Biochemist: How does a binder cover a surface that mixes a strand, greasy side chains and a highly charged helix? The target is a plasmid stabilization system protein from Cyanobacteriota: MSYSVEFTLDATAEIEALTPTIQERILRKVRWLLDNFEQVNHQALSANLSGLFKLRVGDYRVIYSFVITEKRIIIHKVGHRSSIYS

The starting design is a 91-residue minibinder: SDDAVLGKILEKGALLEKLKKEYKAAGDVPAMKKVLKKVLKAKKEIKEILKKGMSKDVRKKGEAVLRGISRLVLIIKGNLAYKKEEIALAQ

Modelled complex:
């Protein structure tokens, strides 16, 4: 059973502001994350226990969390690696 | 009026559910692109509705519909991008 995806309002706006090419690359990788969720080595955003993870797409990062019992991934933020943590 | 704006929002909610079904039935890239075009049109329409005055509760309903439509746009775009890569790798 594959995972579903939700995008926060922030993530939606951030994706929509990207060029079509970058948007395509990010959305493709998010689809890959859904299809391969159980095989992915999820990389924690930081050493703390925030429950946030990062997905690398070239120079861009997708910050996400998930709820295993609901098989749901939540995309919180999308941005260039140099500015996403600001 | 609130009632008139709410009616338009509910129509877009019903349209969203119809488009979700059409997307699930889309079996190829041309069919997926056709549905995406309809969803993008619906997105423009709900955004125009949300520019109007309305009560807090009606606005919340409209924003939920916009969020659902926006989610569907992103899903279809991701699936189209995934399909394009699959075709390129097969060559």
């Amino acid at each position: 059973m594959s995972y579903s995806v939700e995008f926060t309002l922030d993530a939606t706006a951030e994706i929509e502001a990207l060029t079509p090419t970058i948007q395509e690359r990010i959305l493709r990788k998010v689809r890959w994350l859904l299809d391969n969720f159980e095989q992915v080595n999820h990389q924690a955003l930081s050493a703390n226990l925030s429950g946030l993870f990062k997905l690398r797409v070239g120079d861009y990062r997708v910050i996400y969390s998930f709820v295993i019992t609901e098989k749901r991934i939540i995309i919180h933020k999308v941005g260039h690696r140099s500015s996403i943590y600001s | 009026s609130d009632d008139a704006v709410l009616g338009k929002i509910l129509e877009k909610g019903a349209l969203l559910e119809k488009l979700k079904k059409e997307y699930k039935a889309a079996g190829d890239v041309p069919a997926m692109k056709k549905v995406l075009k309809k969803v993008l049109k619906a997105k423009k329409e709900i955004k125009e509705i949300l520019k109007k005055g309305m009560s807090k509760d009606v606005r919340k309903k409209g924003e939920a519909v916009l969020r659902g439509i926006s989610r569907l746009v992103l899903i279809i775009k991701g699936n189209l991008a995934y399909k394009k890569e699959e075709i390129a790798l097969a060559q």

Structural biologist: It lays its third helix across the site. All the structures and shifts in binding we discuss are computed, with no measurement to confirm them.

Biochemist: The binder's R67 only grazes target L9. Suppose R67H were present. Would that make a poorer binder?

Structural biologist: No, a better one by prediction, so it is carried forward. H67 rests against target L9 and hydrogen-bonds to the backbone of target F7. The compact ring probably fits here more snugly than a long arginine.

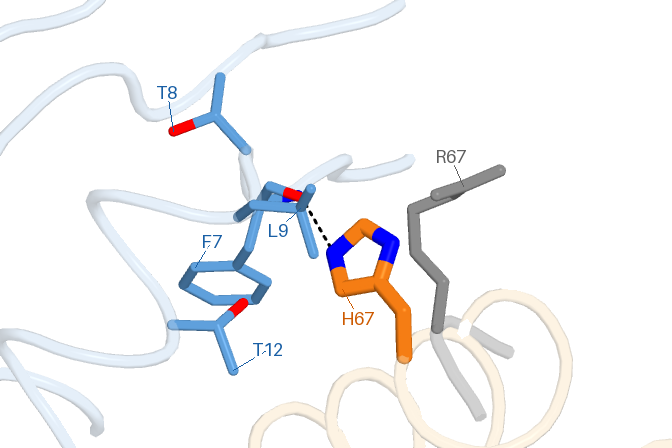
R67H beside target F7, T8, L9 and T12, with the old side chain gray, the new one orange and target residues blue. Here and below, any dashes link polar atoms that lie close in one sampled model; some don't hold up in repeat predictions, and the text doesn't count them.

Biochemist: Binder R71 forms a salt bridge with target E6 and a hydrogen bond to the backbone of target V5. Does R71Q leave the target bound more firmly?

Structural biologist: Yes, far more firmly in the model, and it is kept. Q71 lies against target F7 and hydrogen-bonds to its backbone, while binder H67 gains contact with target T8. A smaller, neutral side chain may let the helix settle better, outweighing the lost salt bridge.

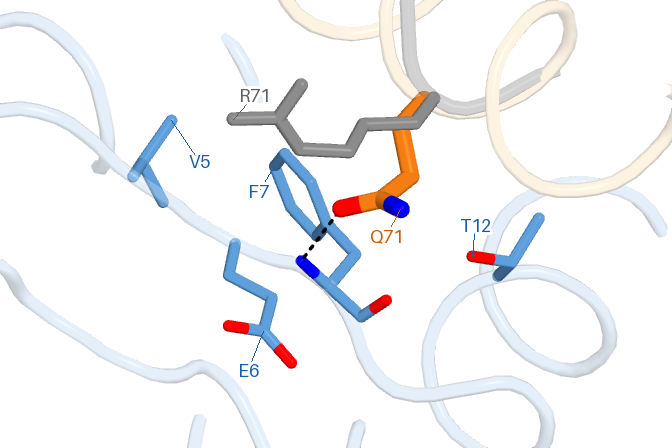
R71Q beside target V5, E6, F7 and T12.

Biochemist: Neither L80 nor E86 of the binder touches the target steadily. With L80I and E86Q together, does binding go down?

Structural biologist: No, predicted binding goes up, and both join the best design so far. Binder Y82 now touches target D35 and hydrogen-bonds to target N36, while binder K84 loses its salt bridge to target E24. Neither new residue makes steady contact, so the effect seems indirect, and I can't credit either alone.

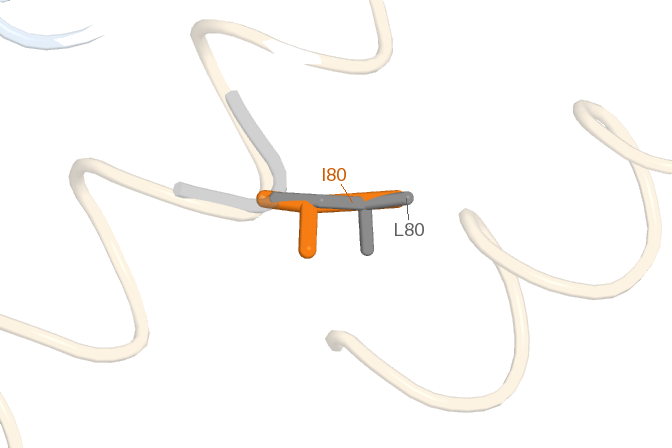
L80I, with no target residue near enough to draw.

Biochemist: Binder Q71 has that contact and hydrogen bond with target F7. Where does Q71W land relative to the best design so far?

Structural biologist: Far below it in the predictions. W71 touches target E6 and F7, but the backbone bond is gone, as is the bond from binder Y82 to target N36. I suspect the bulky indole disturbs how the helix sits.

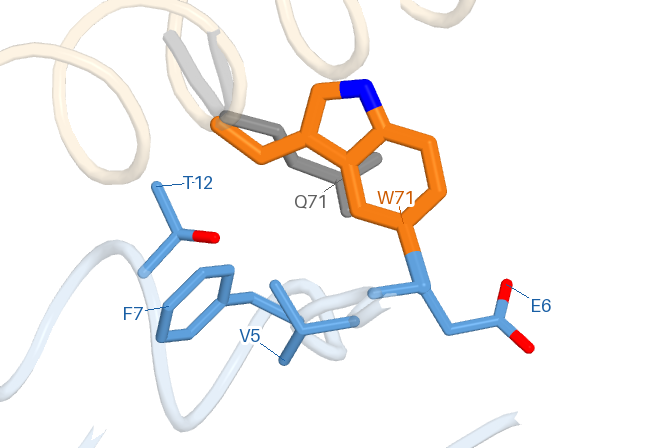
Q71W beside target V5, E6, F7 and T12.

Biochemist: Now pair Q71R with L74Q. The glutamine contacts target F7, and the leucine nestles among target F7, T12, I15 and L27. Is that a gain or a loss?

Structural biologist: Seemingly a large loss, and the prediction gives no reliable placement from which to read contacts. Arginine has already fared poorly at 71, and a polar amide at 74 probably suits that greasy patch badly, but their shares can't be separated.

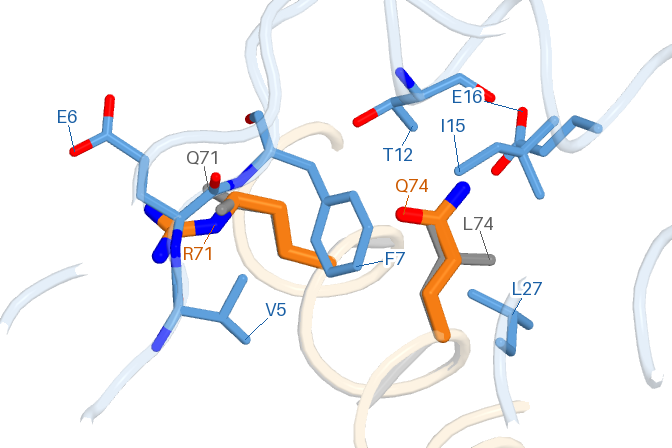
Q71R and L74Q laid onto the earlier design's pose, near target V5, E6, F7, I15 and L27.

Biochemist: How does binding shift if L74Q comes with E85Q instead? Besides that leucine, this replaces the binder's salt-bridge partner for target R28.

Structural biologist: It shifts sharply downward in the calculation, again with no trustworthy arrangement of the complex. Giving up both hydrophobic packing and a charge pair could explain it, though neither substitution is isolated.

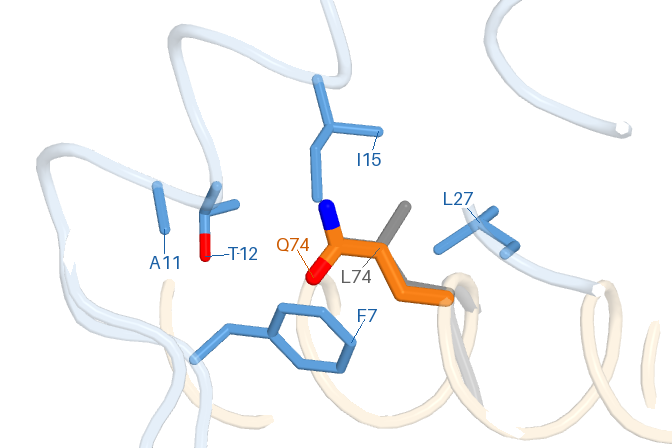
L74Q laid onto the earlier design's pose, near target F7, A11, T12, I15 and L27.

Biochemist: Binder K77 hydrogen-bonds to target Q23. Would K77T make a poorer binder?

Structural biologist: Yes, it is predicted to be poorer. T77 touches target L27 but makes no bond to Q23. Threonine has a hydroxyl to offer, yet it is probably too short to span the gap.

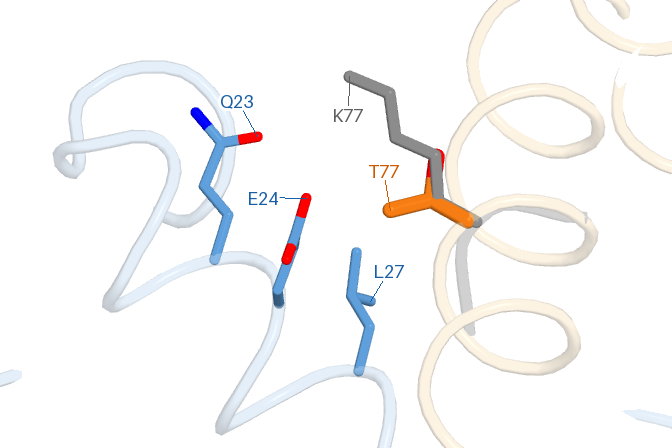
K77T beside target Q23, E24 and L27.

Biochemist: Binder H67 bonds to the target's F7 backbone and lies against its T8, L9 and T12. I'm curious whether H67M holds the target more firmly.

Structural biologist: No, less firmly, as modelled. M67 keeps contact with target L9 and T12 but loses T8 and the hydrogen bond. A flexible methionine may not pack well enough to make up for that.

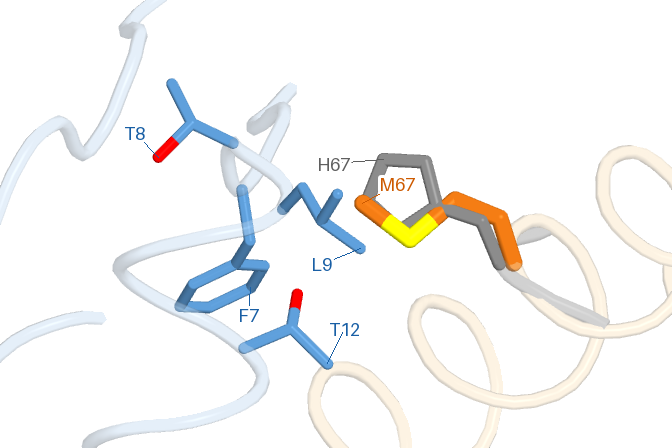
H67M beside target F7, T8, L9 and T12.

Biochemist: Back to binder L74, among target F7, T12, I15 and L27. After L74M, does binding drop?

Structural biologist: No, it is expected to stay about level, so leucine remains. M74 touches the same residues, and binder H67 adds a hydrogen bond to target T12. The patch appears content with another nonpolar side chain of similar size.

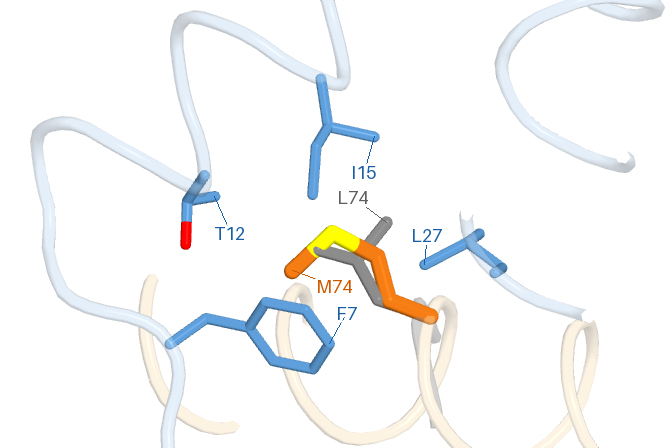
L74M among target F7, T12, I15 and L27.

Biochemist: Q71M removes the binder amide that bonds to the backbone of target F7. Where does that variant land?

Structural biologist: On par with the best design so far, by computation, and it isn't adopted. M71 lies against target E6 and F7, and binder H67 again bonds to target T12. So the backbone bond from 71 looks dispensable, perhaps because these contacts compensate.

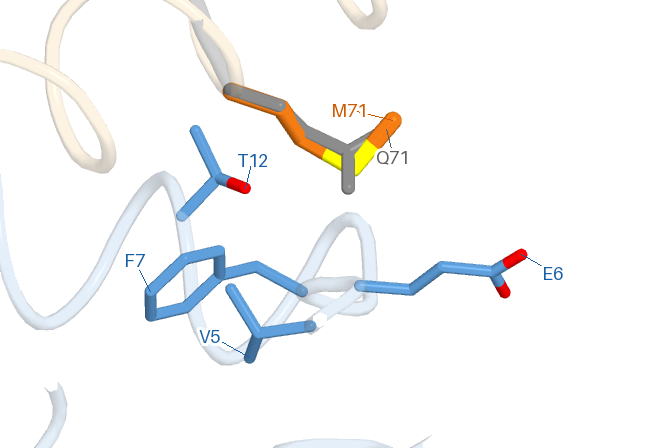
Q71M beside target V5, E6, F7 and T12.

Biochemist: Take Q71L with G78E. Binder Q71 sits on target F7, and G78 just brushes target L27, R28 and R31. A gain or a loss, in your view?

Structural biologist: A large predicted loss, with no dependable docking. Glycine may leave room for the target's helix that glutamate would fill. That is only an inference, since position 71 changes too.

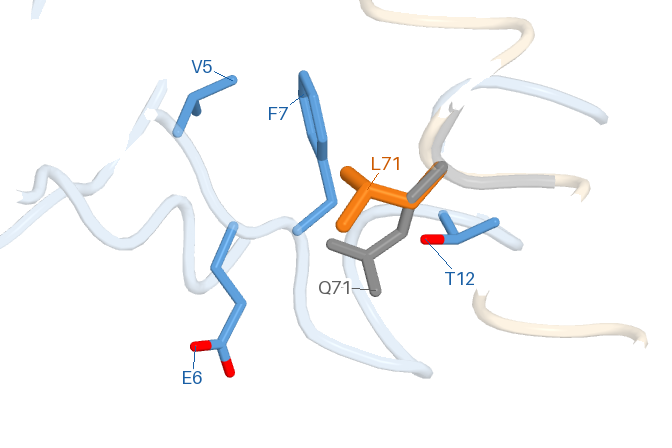
Q71L laid onto the earlier design's pose, near target V5, E6, F7 and T12.

Biochemist: Q71S with E85H alters the binder's hydrogen-bond partner for target F7 and its salt-bridge partner for target R28. How does binding shift, if at all?

Structural biologist: Steeply downward, according to the prediction. S71 hardly reaches target F7 and T12, while H85 still leans on target R28 but without the salt bridge. Poor filling at one end of the site, the missing charge pair at the other, or both could be responsible.

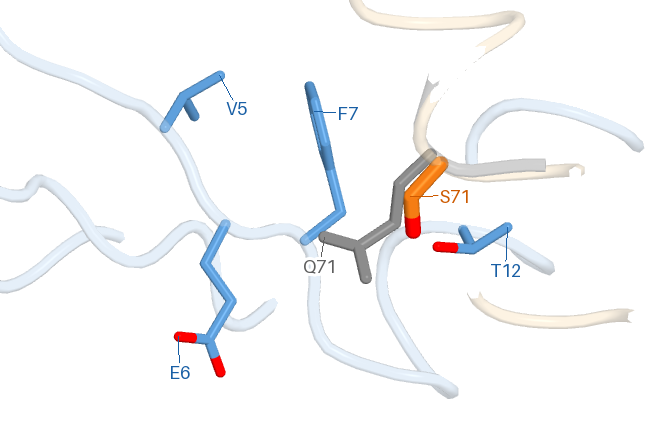
Q71S beside target V5, E6, F7 and T12.

Biochemist: Suppose H67L replaced the binder histidine that meets target T8, L9, T12 and the F7 backbone. Would the binder be poorer?

Structural biologist: No, about as good in the model, though histidine stays. L67 touches target L9 and T12 without the hydrogen bond, just as methionine does, so the contacts don't explain why those two differ. Leucine's compact, branched shape may simply fit better.

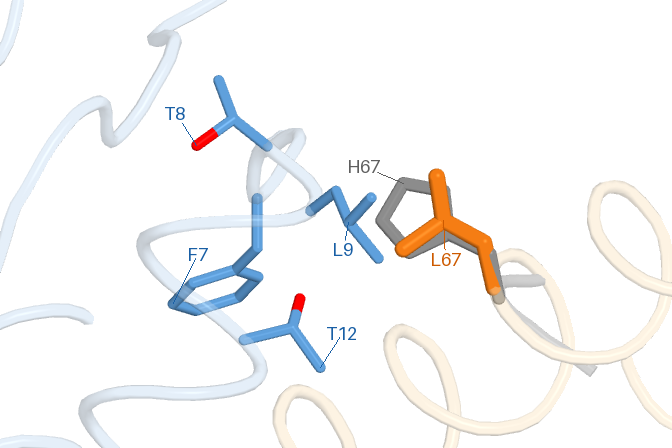
H67L beside target F7, T8, L9 and T12.

Biochemist: Binder N79 rests against target R31. Does N79Q leave the target bound more firmly?

Structural biologist: No, about as firmly by prediction, so asparagine is retained. Q79 also rests against target R31, and the extra methylene seems to add little.

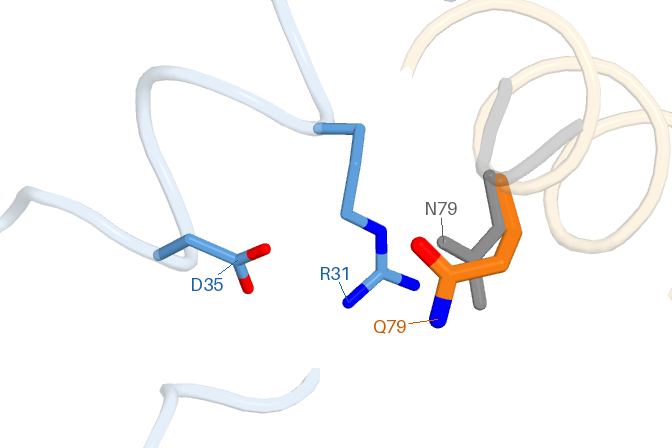
N79Q beside target R31 and D35.

Biochemist: K77A trims the binder lysine that bonds to target Q23. Does binding go down?

Structural biologist: Yes, computed binding goes down. A77 merely skims target L27. Alanine and threonine both lose the bond to target Q23, which suggests that lysine's reach and terminal amine matter here.

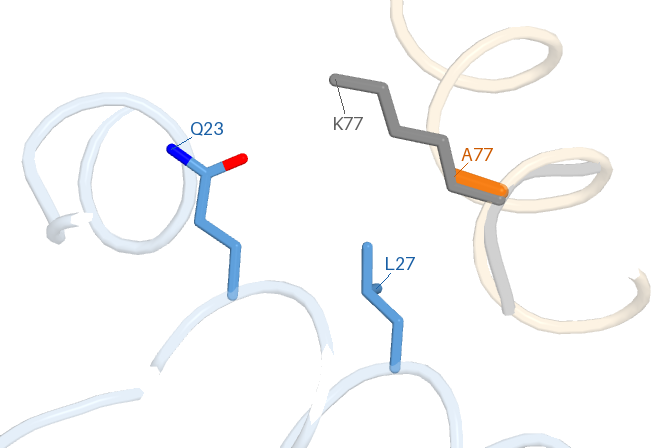
K77A beside target Q23 and L27.

Biochemist: And Q71V with N79D, at the binder positions touching target F7 and R31 respectively? Where does that land?

Structural biologist: Roughly on par in the predictions, so neither is kept. V71 touches target F7 without the backbone bond, and D79 adds a salt bridge to target R31. Binder H67 gains a bond to target T12, while binder Y82 loses its bond to target N36. The changes may offset each other, or each may matter little.

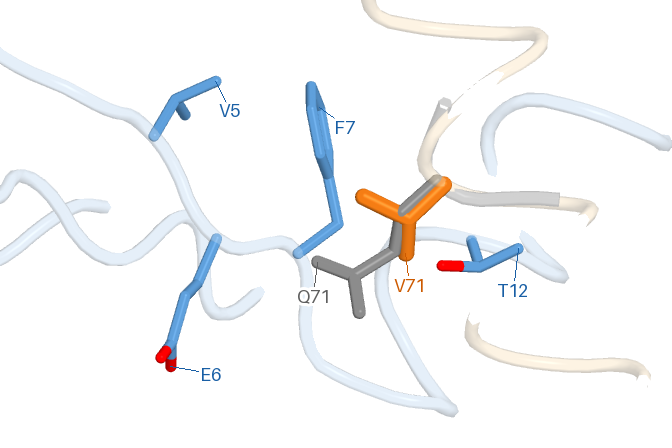
Q71V beside target V5, E6, F7 and T12.

Biochemist: Which design ranks best overall?

Structural biologist: The one with R67H, R71Q, L80I and E86Q. It has a confidently modelled interface and is predicted to bind far better than the start: SDDAVLGKILEKGALLEKLKKEYKAAGDVPAMKKVLKKVLKAKKEIKEILKKGMSKDVRKKGEAVLHGISQLVLIIKGNIAYKKEQIALAQ

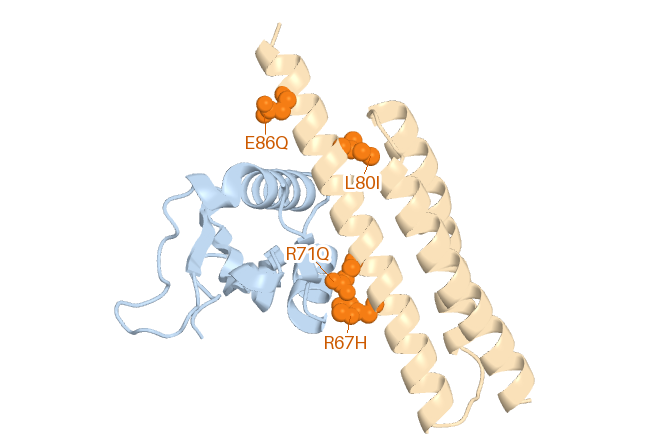
The whole final complex, with the target pale blue, the binder pale orange and the side chains that differ from the start as orange spheres.

Biochemist: So what does this target want from a binder?

Structural biologist: Some contacts in that design are never varied, so their worth is unknown. Binder Y23 bonds to target R31, binder K43 pairs with target E16, and binder I75 covers target V5. Binder A81 and Y82 lie along the target's helix between E24 and N36.

Among the varied positions, the predictions favor a compact histidine or leucine at binder 67, against target L9 and T12. At 71 they favor a neutral, medium-sized residue on target F7, either glutamine or methionine, with valine tolerated alongside N79D. Fit seems to count for more than a backbone hydrogen bond at both positions. They favor leucine or methionine at 74 for the hydrophobic patch, lysine at 77 to reach target Q23, and I80 with Q86 as a pair. Position 79 allows some latitude.

They argue against arginine or methionine at 67, arginine or tryptophan at 71, and short side chains at 77. Less certainly, because the evidence comes from paired substitutions, they favor keeping 74 nonpolar, leaving glycine at 78 and retaining glutamate at 85 opposite target R28.